Side-chain changes in a minibinder against a Sporomusa rhizae amidase

The target is an N-acetylmuramoyl-L-alanine amidase family protein from Sporomusa rhizae.

Target sequence: MLGIINQGHAPKGNPDPGAINPITGLRESDITYLLGEEMAGFLRAAGHEIIVIQSDSLTEIVAAANDNDADYFISIHCNSAEDPAAEGFEVYTTPGQTAADPLATAIINQTKAAFPETKFREDWGDNDPDKEANYYVLRNTVCPAVLIECGFISNRKEQTNMQDPAWRTKMTAAWARGVTDWQVAL

Starting minibinder: MATIDIDRLASAFAAAWRKNPKGLLRVTLNDEEQAERLVRELLKRMGKRIRAETTKVPGGVQVEIEPRP

Modelled complex:
């Protein structure tokens, strides 16, 4: 399979670091960079071809997926809130594009298996755990596309997890198992 | 099965960049041959308007591209 892994925001935070923890200065773009490279490493080891892309240009990201006829697209982000207690893991798909729902569910299920103590922010209104939002990169990508919010960079515990290499390895391995489960079920 | 078409990828990046030049672009490909081909094809299309650099990373080869002033 050919997969696209989009690391949210811009390389080295320039011009867009994404969310920034106000106490530690941790940048979302640095975390998405690390997560995306490590997830790609697991998927390449499983026999996938992967384009990992970080760019401030959403059109470049979409073109990488569509012009290469990618089999799947995964965007990696960190959430943020004014309330520092906000926490949890969530996955988004595009409203009305149901082809991505099995991929999102497989990633969520493997992440739950790896992190049973983590809060999962879900919307079971259409009998699956993913949430729906009109993100440009998801709406404009032809293949099954999901966006992962791996946790809240504004939350002290969760930003500490993001900086922990062991947490990142366990998290990205879980996501790669989710992709594999989805692929096998096709 | 989809495979990476470096010529299509370079054309897509050059077209997007012409419409809206941006800061850094990071792309990590599966091997050095893919990465070096991408650099060559981008330099053909964009020439002195970009600087390109390659770095080996675990499991792949990263291309960083930035606009020149």
């Amino acid at each position: 399979m050919l997969g696209i892994i989009n690391q949210g925001h811009a390389p080295k935070g320039n011009p867009d670091p994404g969310a920034i923890n106000p106490i530690t200065g941790l940048r979302e773009s640095d975390i998405t960079y690390l997560l995306g490279e490590e997830m790609a490493g697991f998927l390449r080891a499983a026999g996938h071809e992967i384009i990992v892309i970080q760019s401030d240009s959403l059109t470049e990201i979409v073109a990488a997926a569509n012009d290469n006829d990618a089999d799947y697209f995964i965007s990696i982000h960190c959430n943020s809130a004014e309330d520092p207690a906000a926490e949890g893991f969530e996955v988004y798909t595009t409203p009305g594009q149901t082809a991505a729902d099995p991929l999102a569910t497989a990633i969520i299920n493997q992440t739950k298996a790896a992190f049973p103590e983590t809060k999962f922010r879900e919307d079971w209104g259409d009998n699956d755990p993913d949430k729906e939002a009109n993100y440009y990169v998801l709406r404009n990508t032809v293949c099954p596309a999901v966006l992962i919010e791996c946790g809240f960079i504004s939350n002290r515990k969760e930003q500490t997890n993001m900086q922990d290499p062991a947490w990142r390895t366990k998290m990205t391995a879980a996501w790669a198992r989710g992709v594999t489960d989805w692929q096998v079920a096709l | 099965m989809a495979t990476i078409d470096i010529d299509r990828l370079a054309s897509a990046f050059a077209a997007a960049w012409r419409k809206n030049p941006k800061g850094l672009l990071r792309v990590t490909l599966n091997d050095e041959e893919q990465a070096e081909r991408l650099v060559r094809e981008l330099l053909k299309r964009m020439g002195k308007r970009i600087r390109a650099e390659t770095t080996k990373v675990p499991g792949g080869v990263q291309v960083e591209i930035e606009p020149r002033p």

Every structure and binding outcome here is a prediction from modelled complexes, not a measurement.

Q: What does p.Thr3Arg/p.Gln62His do to the starting binder?

A: The modelled interface deteriorates sharply. In the binder's third strand, His62 keeps glutamine's hydrogen bonds to target Tyr33 and Glu37, while loop residue 3 still only grazes the target. Binder Leu9 and Asn30 lose packing against target Ile51 and Glu49 respectively, but the contacts do not clearly explain so large a drop.

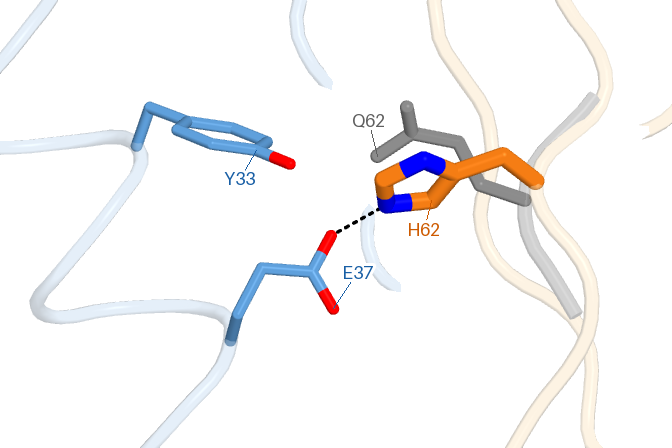
The p.Gln62His substitution beside target Tyr33 and Glu37, with the old side chain gray, the new one orange and target residues blue. Each close-up shows one of several predicted models, with close polar atoms joined by dashes; the text follows the consensus of the predictions, so the two can differ.

Q: How does p.Thr28Ser fare?

A: It ranks higher and becomes the parent sequence. In the binder's first strand, serine keeps the hydrogen bond to target Glu37 and the backbone bonds to Arg44 and Val52. It gives up packing on Val52 but adds a side-chain hydrogen bond to Arg44. Removing threonine's methyl group may free the hydroxyl to reach both charged partners.

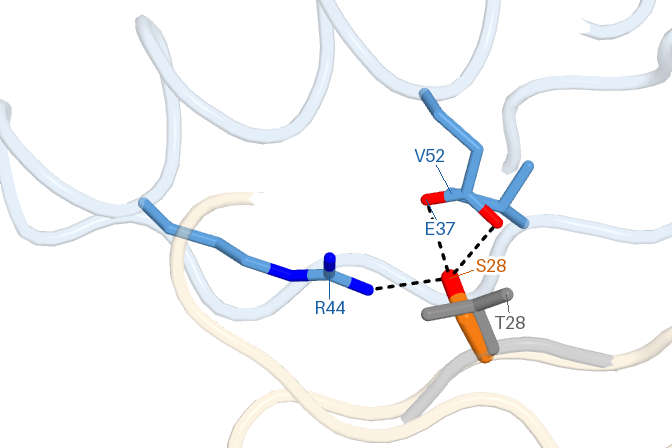
The p.Thr28Ser substitution with target Glu37, Arg44 and Val52.

Q: What about p.Leu24Met?

A: It is predicted to be tolerated, without benefit, so the parent sequence stays. Methionine in this binder loop rests against target Pro11 and Lys12 as leucine does, suggesting that either nonpolar chain can cover the patch.

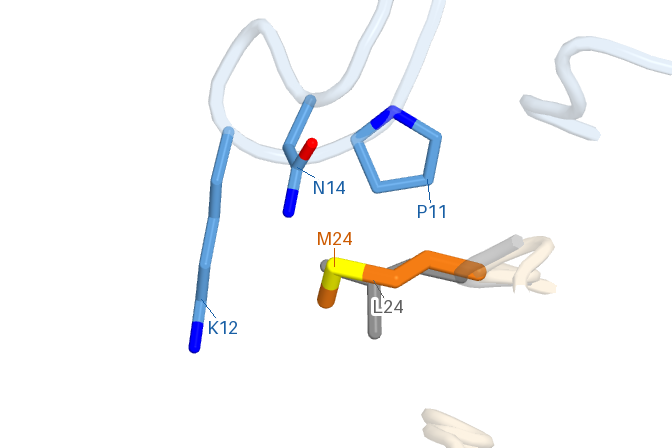
The p.Leu24Met substitution near target Pro11, Lys12 and Asn14.

Q: What happens with p.Val27Tyr?

A: The mutant ranks about level and is not kept. Valine in the binder's first strand only brushes the target, whereas tyrosine lies against target Ile51, Ile53 and Glu60 and hydrogen bonds to Glu60. The added contacts bring no evident advantage.

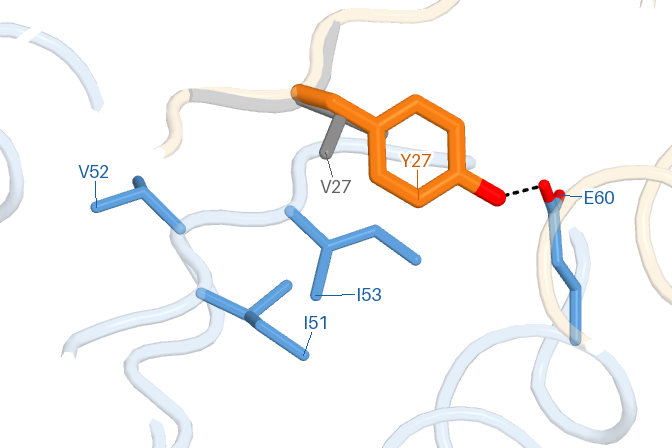
The p.Val27Tyr substitution with target Ile51, Val52, Ile53 and Glu60.

Q: How does p.Ile4Phe/p.Asn30Phe compare with the parent sequence?

A: The pair is predicted to be severely damaging. Both sit in binder loops. Phe4 keeps target Ile51 but trades Leu2 and Glu49 for Asn68. Phe30 still leans on target Arg44 and Glu49, yet cannot make asparagine's hydrogen bonds to Arg44 and the backbone of His48 and Ile50. That loss is a plausible cause, though neither substitution is tested alone.

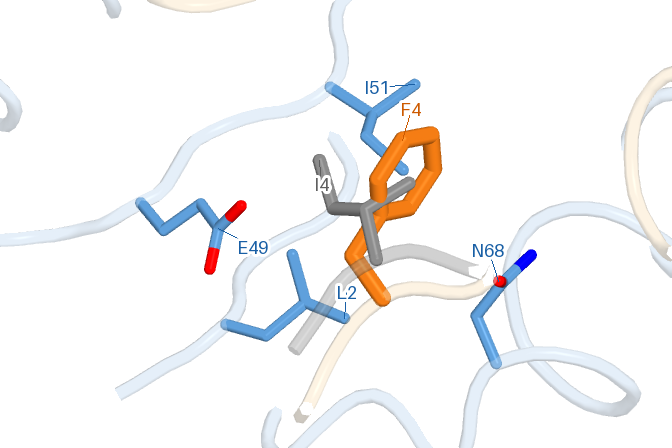
The p.Ile4Phe substitution among target Leu2, Glu49, Ile51 and Asn68.

Q: What is the effect of p.Gln62Val?

A: The ranking hardly moves, and the parent sequence stands. Valine forfeits the hydrogen bonds to target Tyr33 and Glu37, while binder Leu9 and Ser28 gain packing on target Ile51 and Val52 respectively. Either those bonds matter little or the new packing offsets them.

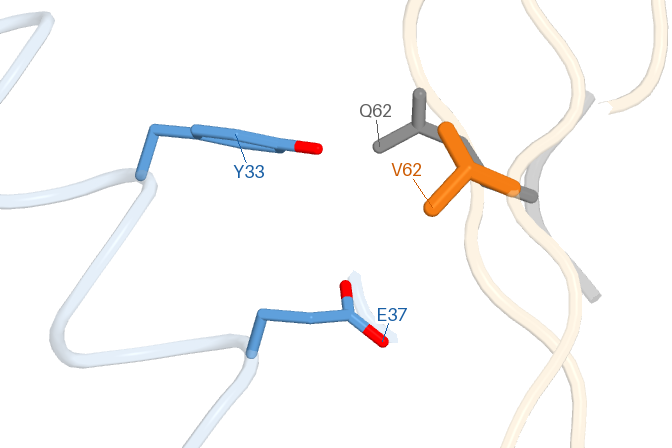
The p.Gln62Val substitution beside target Tyr33 and Glu37.

Q: Where does p.Gly23Arg/p.Arg26Phe land?

A: The modelled interface improves, and both substitutions join Ser28 in the parent sequence. Where glycine had no lasting contact, binder loop residue Arg23 hydrogen bonds to target Ser55 and forms a salt bridge with Glu60. In the first strand, Phe26 loses a side-chain hydrogen bond to target Gln54 but keeps the backbone pairing, and adds Lys12 to its packing on Pro11 and Tyr33. A neutral ring may suit that lysine, though either substitution could account for the gain.

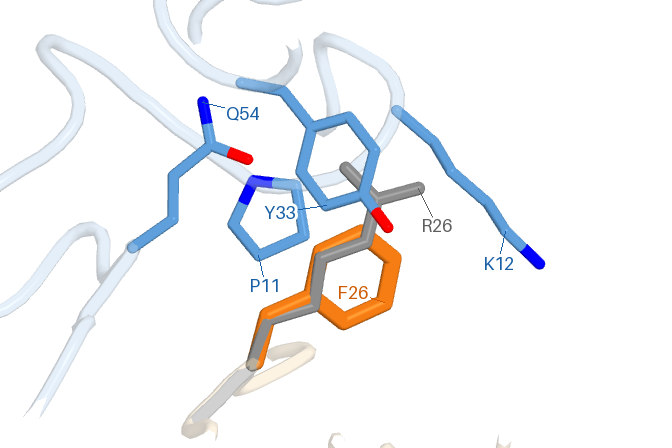
The p.Arg26Phe substitution with target Pro11, Lys12, Tyr33 and Gln54.

Q: What does p.Ile4His/p.Asn30Tyr do?

A: This mutant ranks far lower than the new parent sequence. His4 lets go of target Leu2 and Ile51. Tyr30 retains only packing against target Arg44, losing all of asparagine's hydrogen bonds. A nonpolar contact and a polar network disappear together, so either could be responsible.

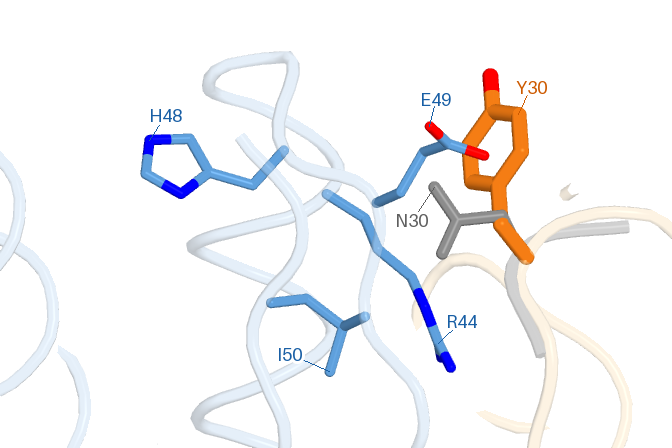
The p.Asn30Tyr substitution near target Arg44, His48, Glu49 and Ile50.

Q: How about p.Leu25Glu/p.Ser28Asp?

A: The modelled interface deteriorates greatly. Glu25 exchanges leucine's packing on target Ile53 and Glu60 for contact with Ser55, and sits close to the negative Glu60. Asp28 keeps its backbone bonds but loses serine's side-chain bonds to target Glu37 and Arg44, placing its own charge beside Glu37. Repulsion at either first-strand position could explain the result.

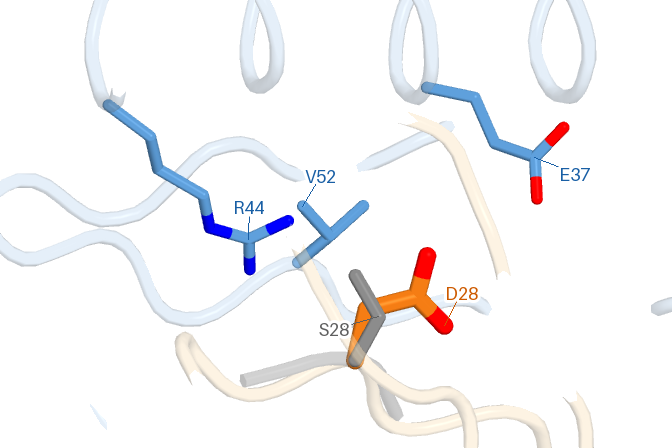
The p.Ser28Asp substitution with target Glu37, Arg44 and Val52.

Q: What comes of p.Leu9Gln/p.Ser28Arg?

A: It ranks far lower, and the binder cannot be placed reliably on the target. In the parent sequence, first-helix Leu9 touches target Ala64, and Ser28 links target Glu37 and Arg44. Glutamine may be too polar for the former site, or arginine too bulky for the latter, but there are no dependable new contacts to check.

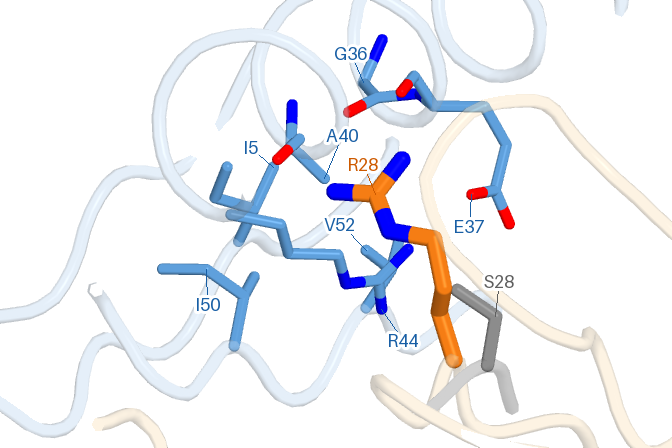
The p.Ser28Arg substitution laid onto the earlier design's pose, with target residues including Glu37, Arg44, Ile50 and Val52.

Q: How does p.Ala16Ser/p.Arg23His fare?

A: The pair is predicted to be tolerated but is not carried forward. Ser16 in the binder's first helix adds hydrogen bonds to target Ser57 and Glu60. His23 replaces the salt bridge to target Glu60 with a hydrogen bond and loses Ser55. The gains and losses may cancel.

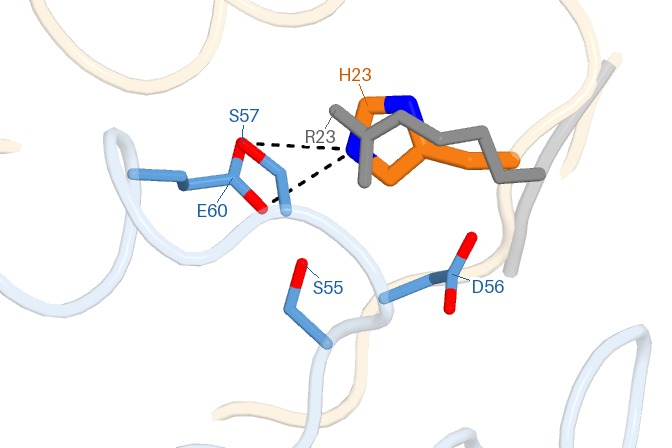
The p.Arg23His substitution beside target Ser55, Asp56, Ser57 and Glu60.

Q: What happens with p.Leu9Val?

A: It ranks lower. Leucine reaches from the binder's helix to target Ala64, while valine only skims target Ile51 and Asn68. Shorter reach is a likely cause, and valine's weaker preference for helices may contribute.

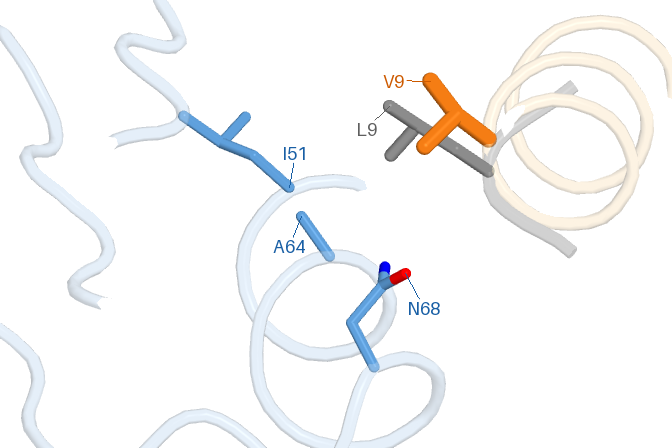
The p.Leu9Val substitution with target Ile51, Ala64 and Asn68.

Q: And p.Val27Ala/p.Gln62Asn?

A: Together they are predicted to be highly damaging. Ala27 has even less target contact than valine, and Asn62 switches its hydrogen bond from target Tyr33 to Glu37. Among other shifts, binder Leu9 leaves target Ala64 and binder Arg23 bridges to target Asp56 instead of Glu60. Since position 62 accepted valine earlier, lost bulk at 27 is a reasonable but unconfirmed suspect.

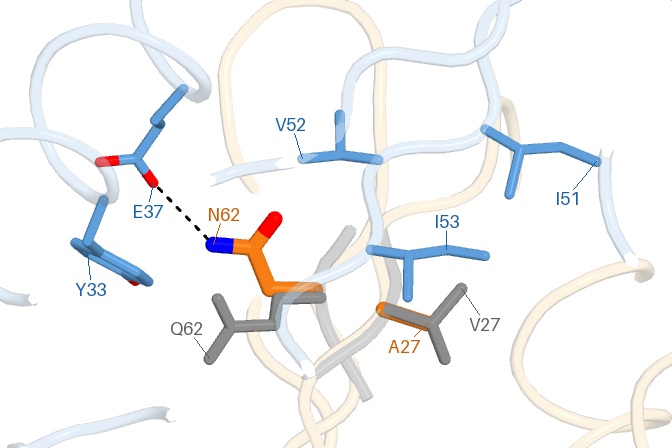
The p.Val27Ala/p.Gln62Asn substitutions with target Tyr33, Glu37, Ile51, Val52 and Ile53.

Q: What is the effect of p.Arg8Phe/p.Leu29Glu?

A: The mutant ranks much lower, with no trustworthy model of how it docks. It removes the binder helix's Arg8, which hydrogen bonds to the backbone of target Asp67, and the first strand's Leu29, which rests on target Ile51. A charge against that nonpolar side chain could be costly, though the two effects cannot be separated.

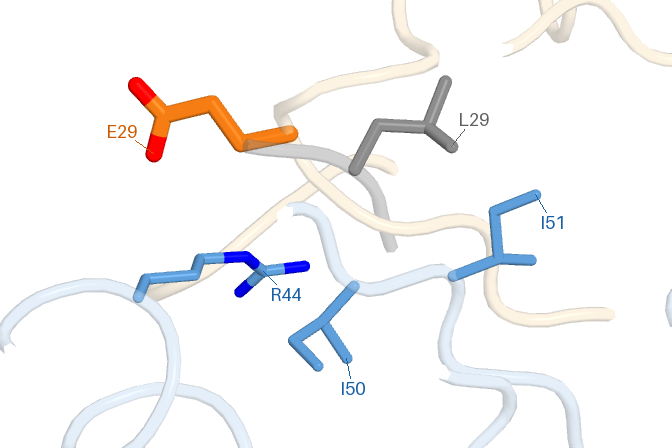
The p.Leu29Glu substitution near target Arg44, Ile50 and Ile51.

Q: How does p.Asp5Gln compare?

A: It ties, roughly, with the parent sequence, which is retained. This binder loop position hydrogen bonds to target Asn68 through its backbone both before and after, which probably explains why the side chain can change.

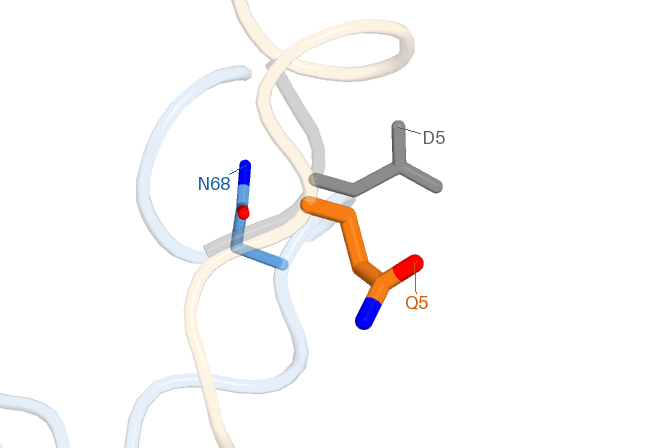
The p.Asp5Gln substitution beside target Asn68.

Q: What does p.Leu24Ile/p.Phe26Arg do?

A: The ranking is essentially unchanged, and neither substitution is kept. Ile24 holds target Pro11 and swaps Lys12 for Asn14. Arg26 regains its hydrogen bond to target Gln54 and stops packing against Lys12. This reversal hints that binder Arg23 supplied much of the earlier gain, although Ile24 clouds the comparison.

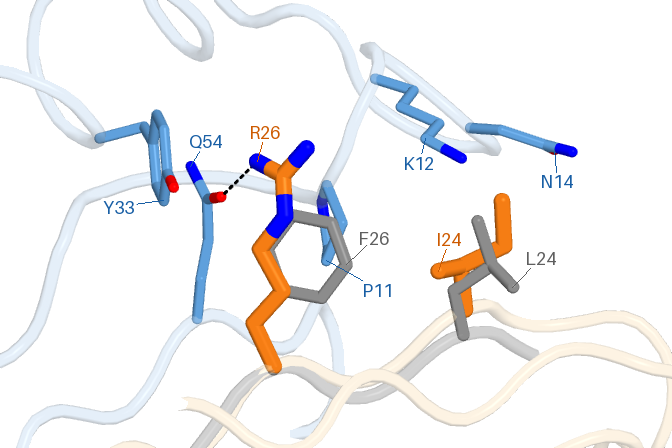
The p.Leu24Ile/p.Phe26Arg substitutions with target Pro11, Lys12, Asn14, Tyr33 and Gln54.

Q: Where does p.Phe13Ser land?

A: It is predicted to be tolerated, without displacing the parent sequence. The binder's first helix loses a ring lying against target Ile53 and Glu60, and gains a hydrogen bond to Glu60. That bond and a new salt bridge from binder Arg23 to target Asp56 may compensate.

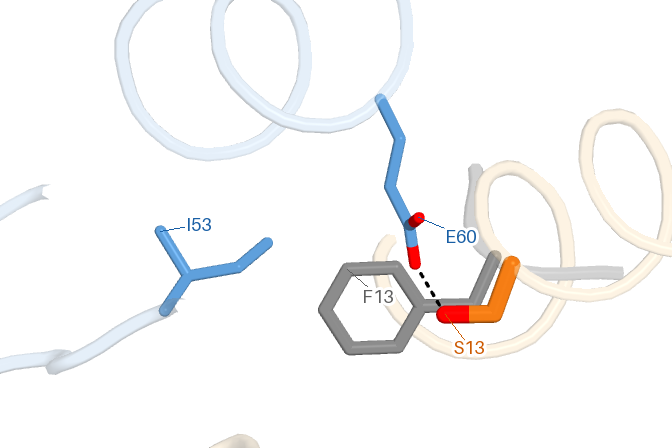
The p.Phe13Ser substitution beside target Ile53 and Glu60.

Q: What about p.Thr3Arg/p.Pro58Glu?

A: The modelled interface neither improves nor deteriorates appreciably. Binder Arg3 stays peripheral, while loop residue Glu58 keeps the backbone bond to target Arg44 and shifts its packing from Glu37 to Gly41. Tolerance of Arg3 here points toward His62 as the first mutant's problem, though the backgrounds differ.

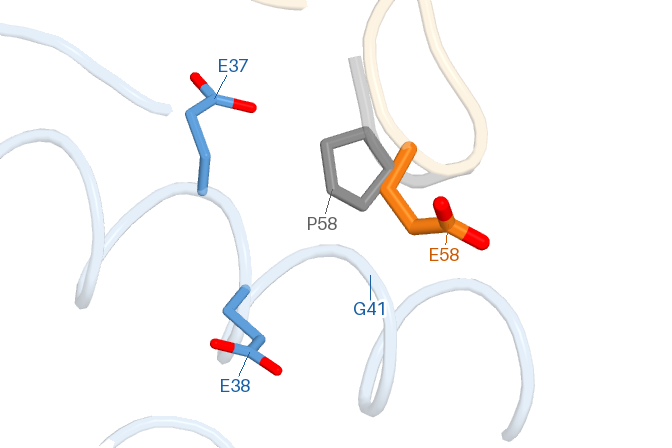
The p.Pro58Glu substitution with target Glu37, Glu38 and Gly41.

The best design overall carries p.Gly23Arg/p.Arg26Phe/p.Thr28Ser. It ranks far higher than the start, and its interface is predicted with confidence.

Final sequence: MATIDIDRLASAFAAAWRKNPKRLLFVSLNDEEQAERLVRELLKRMGKRIRAETTKVPGGVQVEIEPRP

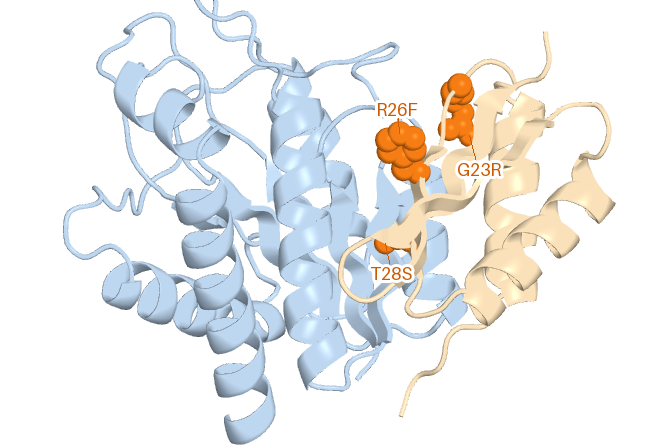
The whole final complex, with the target pale blue, the binder pale orange and side chains that differ from the start as orange spheres.

The predictions favor a binder strand that pairs with the backbone of target Val52 and Gln54. Binder position 28 does best with a small hydroxyl side chain reaching target Glu37 and Arg44. Arg23, facing target Ser55 and Glu60, is favored together with Phe26 over target Pro11, Lys12 and Tyr33, though neither looks irreplaceable.

They also favor leucine's reach at binder position 9. Paired substitutions suggest, less firmly, keeping aliphatic Ile4, Leu25 and Leu29 on the patch formed by target Leu2, Ile51 and Ile53, along with the hydrogen bonds of binder Arg8 and Asn30. Binder positions 5, 13 and 24 allow some variety. The changes to avoid, each seen only in a pair, are acids at 25, 28 or 29, arginine at 28, aromatic rings at 4 or 30, and possibly alanine at 27 or histidine at 62.